# A minibinder on the surface of a NUDIX domain

The surface covered by this binder belongs to a NUDIX domain-containing protein from Lichenihabitantaceae. It brings together helices, strands and proline-containing loops, so that nonpolar side chains lie beside arginines and exposed backbone groups. The binder is a 73-residue miniprotein. Every structure and outcome described here comes from computation, and no affinity has been measured.

Target sequence: MRPHRIVEASGVECDLIDVPWDFARERADDIERNWRARTAATPDLFNGRVLLLHDGDLQPGDDGRPVFRGHCFETEFKPFLAWRDLGFPPIGVRNCFAMAALESADGAFILGEMNTHTAPAGQIYFPSGTPDHKDLVGRRLDLEASARRELEEETGLRPEELAFADGFTLLISPTRLCCMKRILSPETADVLVARIHRWLAQDPKPELARMHIVREDADITSTMPAFMVAYLKYRFGTDED

Starting binder sequence: MKKVKFTEEEIELTLSFLKDIGLEEAANIQYDGALDFGIKDPIQHTLNGIIAFYFRDNAEEFLKRLKEFKERQ

In the starting model, binder helix 2 lays A26, I29 and Q30 against the target loop running from G87 to P90. Further along, binder L35 and D36 hydrogen-bond to the target backbone, and F37 rests against target R84. From helix 3, binder F53 meets target F23, R27, P89 and I91.

Each mutant is made from the running best and compared with it. Mutations always refer to the binder.

## Polar contacts in helix 2 and aromatic rings in helix 3

The first mutant, D36E in helix 2, has a strongly negative predicted effect. The aspartate forms a salt bridge with target R176, lies against F227 and hydrogen-bonds to the F227 backbone. Glutamate keeps the salt bridge but exchanges the F227 contacts for packing on target A226, and binder L35 loses its backbone hydrogen bond to A226. Since the charge is unchanged, the extra methylene probably spoils a closely spaced arrangement. The starting design remains the running best.

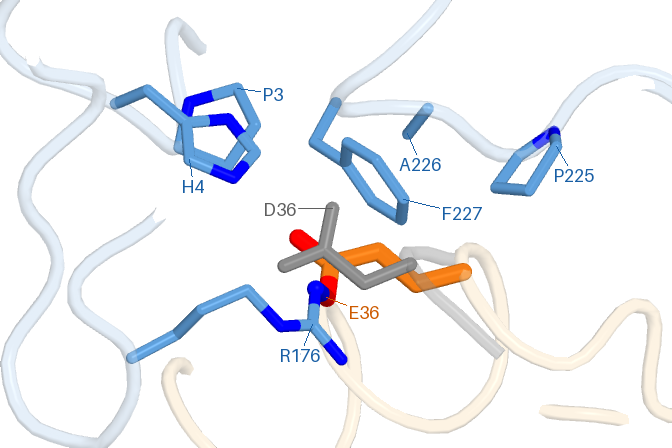
D36E near target R176, A226 and F227, with the old side chain in gray, the new one in orange and target residues in blue. These views use one predicted model apiece and draw its polar contacts as dashes; the description keeps to bonds found in a majority of the models.

H45F and F53Y change helix 3 together, and their predicted effect is positive. Histidine 45 only grazes target D85 and G87, whereas phenylalanine settles against G87 and F88. Tyrosine 53 keeps the old ring's partners and adds target L86. Elsewhere, binder Q30 gains a hydrogen bond to the backbone of target G87 and packing on F88, while binder D36 packs against target R176. Fuller coverage of the target loop may explain the gain, although this mutant cannot divide the credit. Both mutations enter the running best.

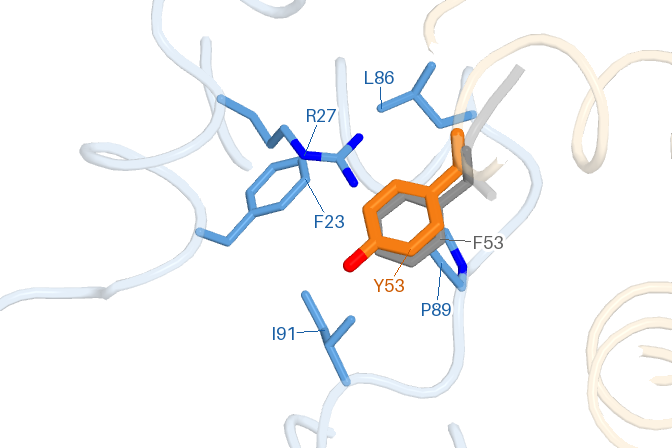
F53Y among target F23, R27, L86, P89 and I91.

## Along helix 2 and the facing target loops

For D32E, in helix 2, the predicted effect is neutral. Aspartate is only loosely near target R2, P3, S173 and R176, and the longer glutamate reaches P3. Binder D36 gains contacts with target H4 and binder R56 forms a salt bridge with target D30, but binder F45 loses its packing on target F88. New contacts need not add up to a better design, and D32 stays.

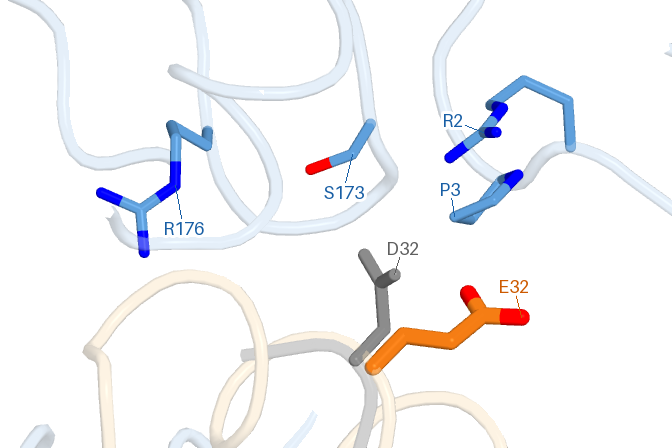
D32E with target R2, P3, S173 and R176.

Combining N28W in helix 2 with G49S in helix 3 gives a strongly negative predicted effect. Asparagine 28 has no stable partner on the target, and tryptophan merely brushes R2. Serine 49, like the glycine, hardly engages target L86 and G87. Binder Q30 and F45 both lose their packing on target F88, although binder D36 gains a hydrogen bond to target H4. Added bulk might disturb the seating of the helices, but these modest changes do not clearly explain so large a loss. Neither mutation is kept.

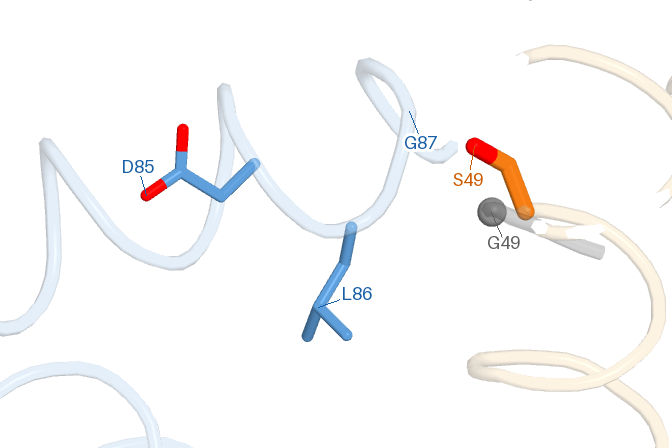
G49S beside target D85, L86 and G87.

The predicted effect of Q30G with G33L, both in helix 2, is negative. Glycine gives up the glutamine's hydrogen bond to target G87 and its packing along the loop through P90. Leucine 33 presses on target F88 and T175, which glycine scarcely reached. Meanwhile, binder D36 loses its hydrogen bond to target F227, and binder F37 no longer packs against target R84. Either the missing glutamine or crowding by leucine could be responsible, and the pair is dropped.

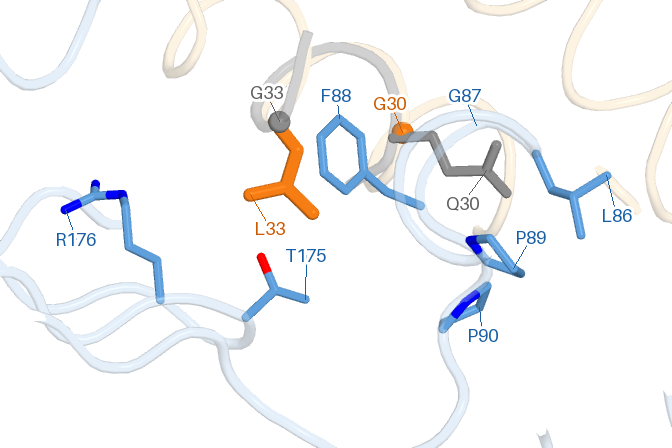
Q30G and G33L with target G87, F88, P89, P90 and T175.

G33H and G38H together have a strongly negative predicted effect. Both glycines lie just within reach of the target, position 33 near F88 and T175, and loop position 38 near Q123 and P225. With the histidines present, the binder cannot be placed reliably, so no new contacts can be described. The rings may lack room, or the loop may need glycine's backbone freedom. The running best is unchanged.

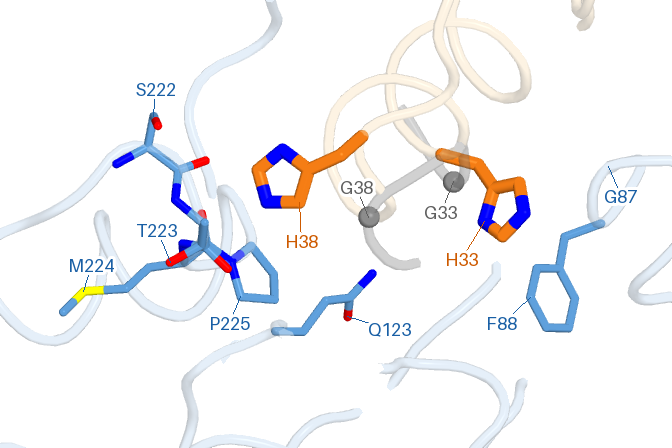
G33H and G38H with target F88, Q123 and P225.

N28R comes out neutral in its predicted effect. Neither asparagine nor arginine holds a steady contact with the target from this helix 2 position, so the added charge finds no lasting partner. Binder F45 loses its packing on target F88 without an evident penalty. N28 is retained.

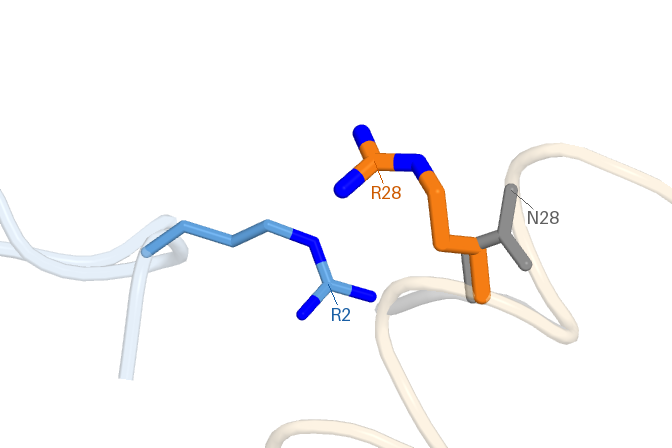
N28R shown with target R2.

Pairing M1I with D32E also has a neutral predicted effect. The binder's terminal methionine only skims target L86, and isoleucine makes no stable contact. Glutamate 32 finds no steady partner this time, which suggests that its earlier contact with target P3 is marginal. Binder F45 again comes away from target F88, and neither mutation is carried forward.

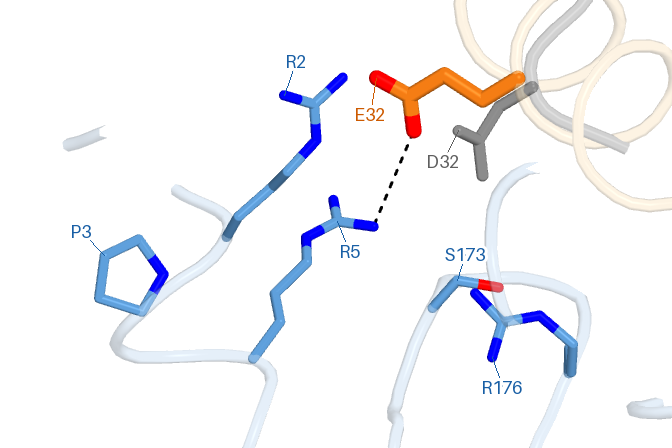
D32E in the neighborhood of target R2, P3, R5, S173 and R176.

With G33A alone, the predicted effect is positive. The added methyl group turns a glancing approach to target F88 and T175 into packing, and binder D57 gains a salt bridge with target R33. Alanine plausibly fills a small gap without the crowding that leucine or histidine might cause. It also favors a helical backbone more than glycine does, which may steady helix 2. A33 joins the running best.

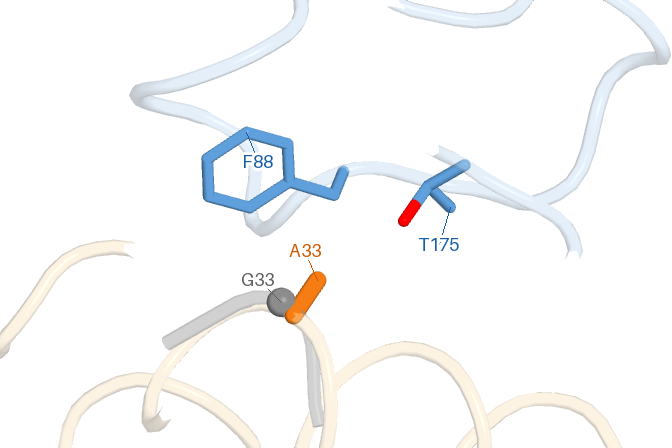
G33A next to target F88 and T175.

Q30K in helix 2 and R56H in a loop produce a strongly negative predicted effect. Beforehand, the glutamine hydrogen-bonds to target G87 and lies along its loop, while the arginine packs against target R27 despite their like charges. The mutant has no dependable modelled placement. Any relief of charge repulsion is apparently outweighed, but the loss cannot be assigned to either mutation, and both are discarded.

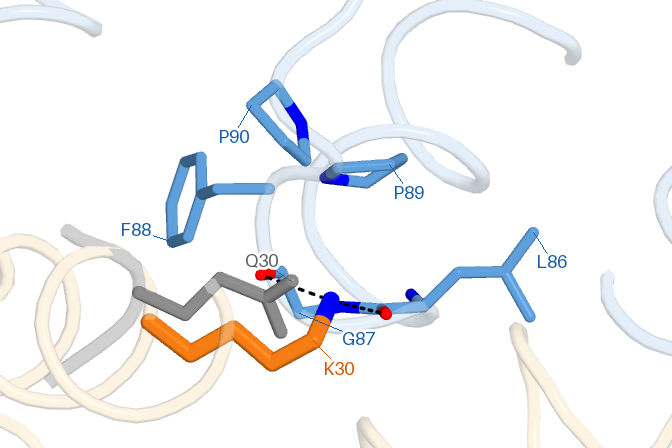
Q30K alongside target L86, G87, F88, P89 and P90.

For A26K with A33H, both in helix 2, the predicted effect is strongly negative. Lysine 26 still lies against target P90. Histidine 33 preserves packing on target F88 and T175 and even adds a hydrogen bond to T175, so the contacts do not explain the result. Fitting a large polar ring into a small space may be costly, but histidine has appeared here only alongside another mutation. Both alanines stay.

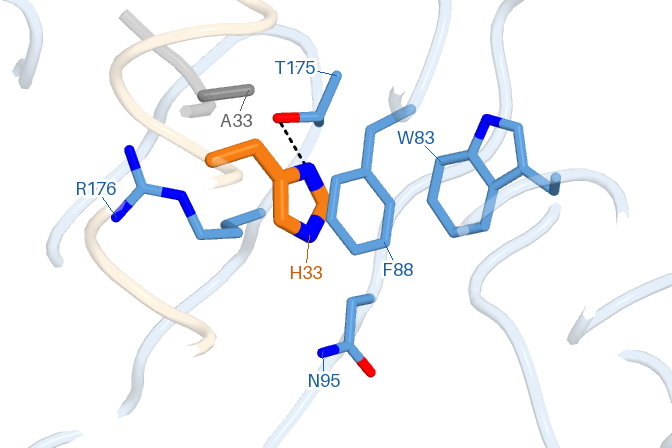
A33H among target W83, F88, N95, T175 and R176.

## The target's arginines, its N-terminus and the patch beneath helix 3

Q30G and F37D, again in helix 2, have a positive predicted effect. Glycine surrenders the glutamine's hydrogen bond and packing on the target loop. Aspartate 37 keeps the phenylalanine's contacts with target R84 and F88 and its backbone hydrogen bond to Q123, while adding salt bridges with R84 and R176. Binder E25 now pairs with target R2 and binder L35 meets target M1, although binder Y53 loses target I91.

An acidic group suits a site flanked by arginines, but neither mutation is tested alone. Q30G has now appeared in both a negative and a positive pair, which shows how little a double mutant says about either member. Both mutations pass into the running best.

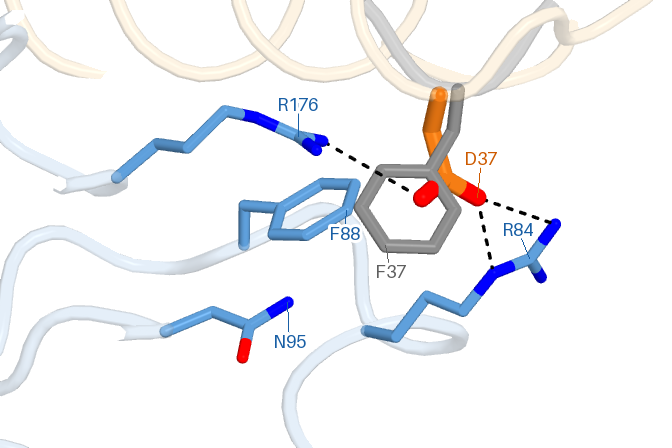
F37D with target R84, F88, N95 and R176.

The helix 2 pair A26Y and D36W has a negative predicted effect. Tyrosine 26 keeps target P90, adds P89 and hydrogen-bonds to the L86 backbone. Tryptophan 36 spreads over target H4, A226, F227 and A230 and makes backbone hydrogen bonds, but lacks the aspartate's hydrogen bond to H4 and its contact with R176. Binder G38 and I39 gain contacts, while binder E25, I29 and D32 lose theirs with target R2, P90 and M1, respectively. The large rings may win local contact at the expense of the wider fit. Neither is kept.

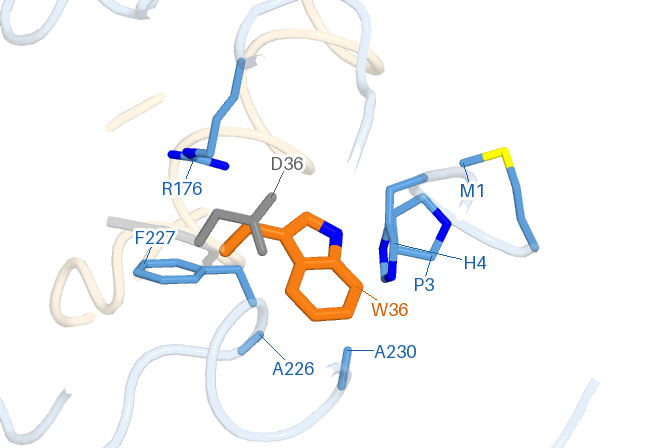
D36W among target H4, R176, A226, F227 and A230.

On the present running best, D32E again has a neutral predicted effect. Here the aspartate rests on target M1 and forms a salt bridge with R2, whereas glutamate packs against P3. The contacts of binder E25 with target R2 and binder L35 with target M1 also disappear, while binder D36 gains packing on target H4. Contacts with the target's N-terminus seem interchangeable, and D32 remains.

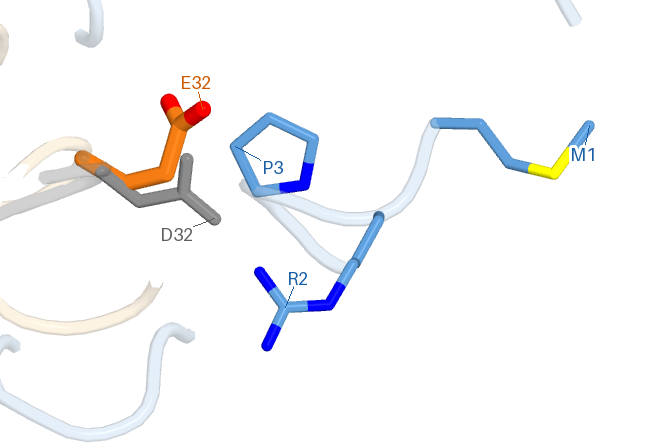
D32E beside target M1, R2 and P3.

When I29R in helix 2 accompanies Y53L in helix 3, the predicted effect is strongly negative. Isoleucine spans target P90 and P174, but arginine retains only P90. Leucine keeps target R27, L86 and P89 and loses the aromatic partner F23. The backbone hydrogen bond with target A226 shifts from binder L35 to D36, and some contacts with the target's N-terminus are lost. Poorer nonpolar packing at either mutated site could account for the result, and the running best stands.

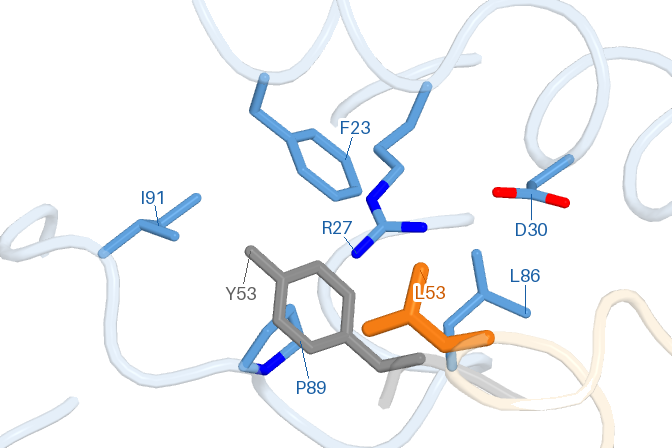
Y53L with target F23, R27, L86 and P89.

The reversion Y53F is neutral in its predicted effect. Phenylalanine keeps target F23, R27, L86 and P89, preserves the backbone hydrogen bond to R27 and adds I91. The hydroxyl therefore looks dispensable. This hints that H45F mattered more in the earlier helix 3 pair, although the background has since changed. Y53 stays in the running best.

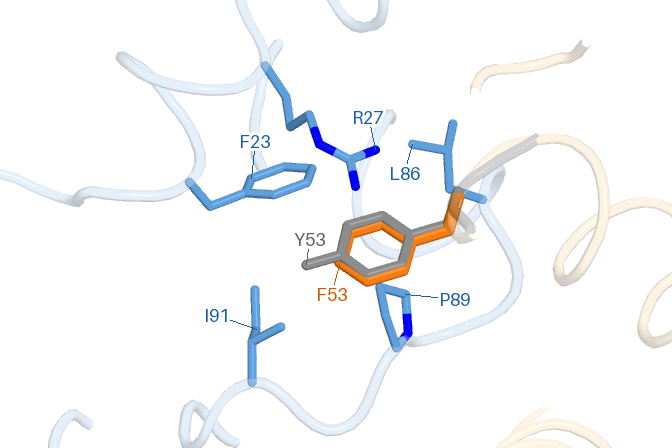
Y53F among target F23, R27, L86, P89 and I91.

Making D32G together with Y53F likewise gives a neutral predicted effect. Glycine abandons the aspartate's contacts with target M1 and R2, and binder L35 and E25 lose those partners too, while binder D36 gains packing on target H4. Phenylalanine preserves the tyrosine's contacts. The result again suggests that target M1 and R2 contribute little, and the mutations are not adopted.

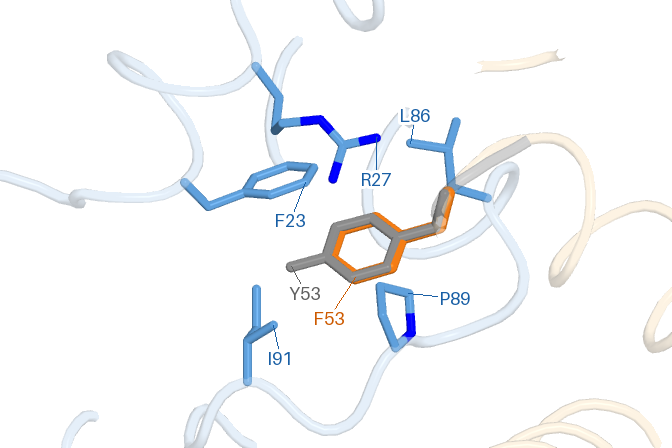
Y53F shown with target F23, R27, L86 and P89.

For D37S, the predicted effect is neutral. Serine keeps the backbone hydrogen bond to target Q123 and hydrogen-bonds to R176, but gives up the salt bridges and the packing on R84 and F88. A negative charge thus appears unnecessary here, and the earlier gain cannot simply be credited to salt bridges. A small polar side chain may be enough. D37 is retained.

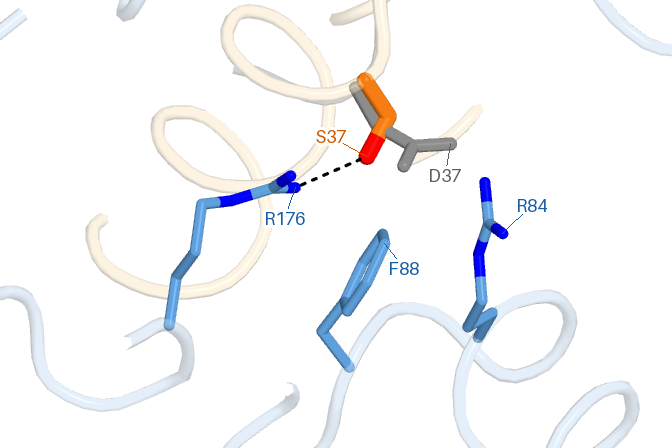
D37S near target R84, F88 and R176.

## The interface as a whole

The best design overall carries Q30G, G33A, F37D, H45F and F53Y. Relative to the start, their combined predicted effect is strongly positive, and the interface is modelled with confidence.

Final binder sequence: MKKVKFTEEEIELTLSFLKDIGLEEAANIGYDAALDDGIKDPIQFTLNGIIAYYFRDNAEEFLKRLKEFKERQ

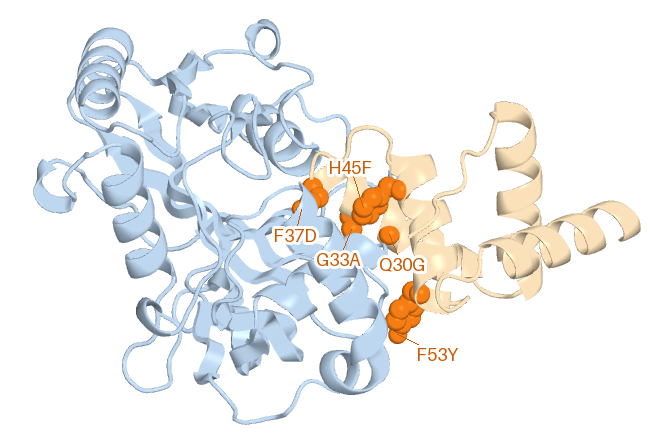
The whole final complex, with the target in pale blue, the binder in pale orange and side chains that differ from the start as orange spheres.

Along binder helix 2, the predictions favor compact nonpolar side chains: A26 against target P90, I29 between P90 and P174, and A33 against F88 and T175. Alanine at 33 has the clearest support because it was tested alone. At the end of that helix, they favor aspartate at 36, beside target R176 and F227, with the backbone of binder L35 bonded to target A226. Binder position 37 accepts a small polar residue, either aspartate or serine, and glycine at 30 is accommodated alongside it.

On helix 3, the predictions favor aromatic rings: phenylalanine at 45 over target G87 and F88, and tyrosine or phenylalanine at 53 against target F23 and its neighbors. Binder position 32 is tolerant, and its contacts with the target's N-terminus bring little predicted benefit.

The clearest change to avoid is lengthening D36 to glutamate. With the caution due to paired mutations, the predictions also disfavor bulky residues at binder positions 26, 33 and 36, positive charges at 29 and 30, replacement of the glycines at 38 and 49, and loss of the aromatic ring at 53.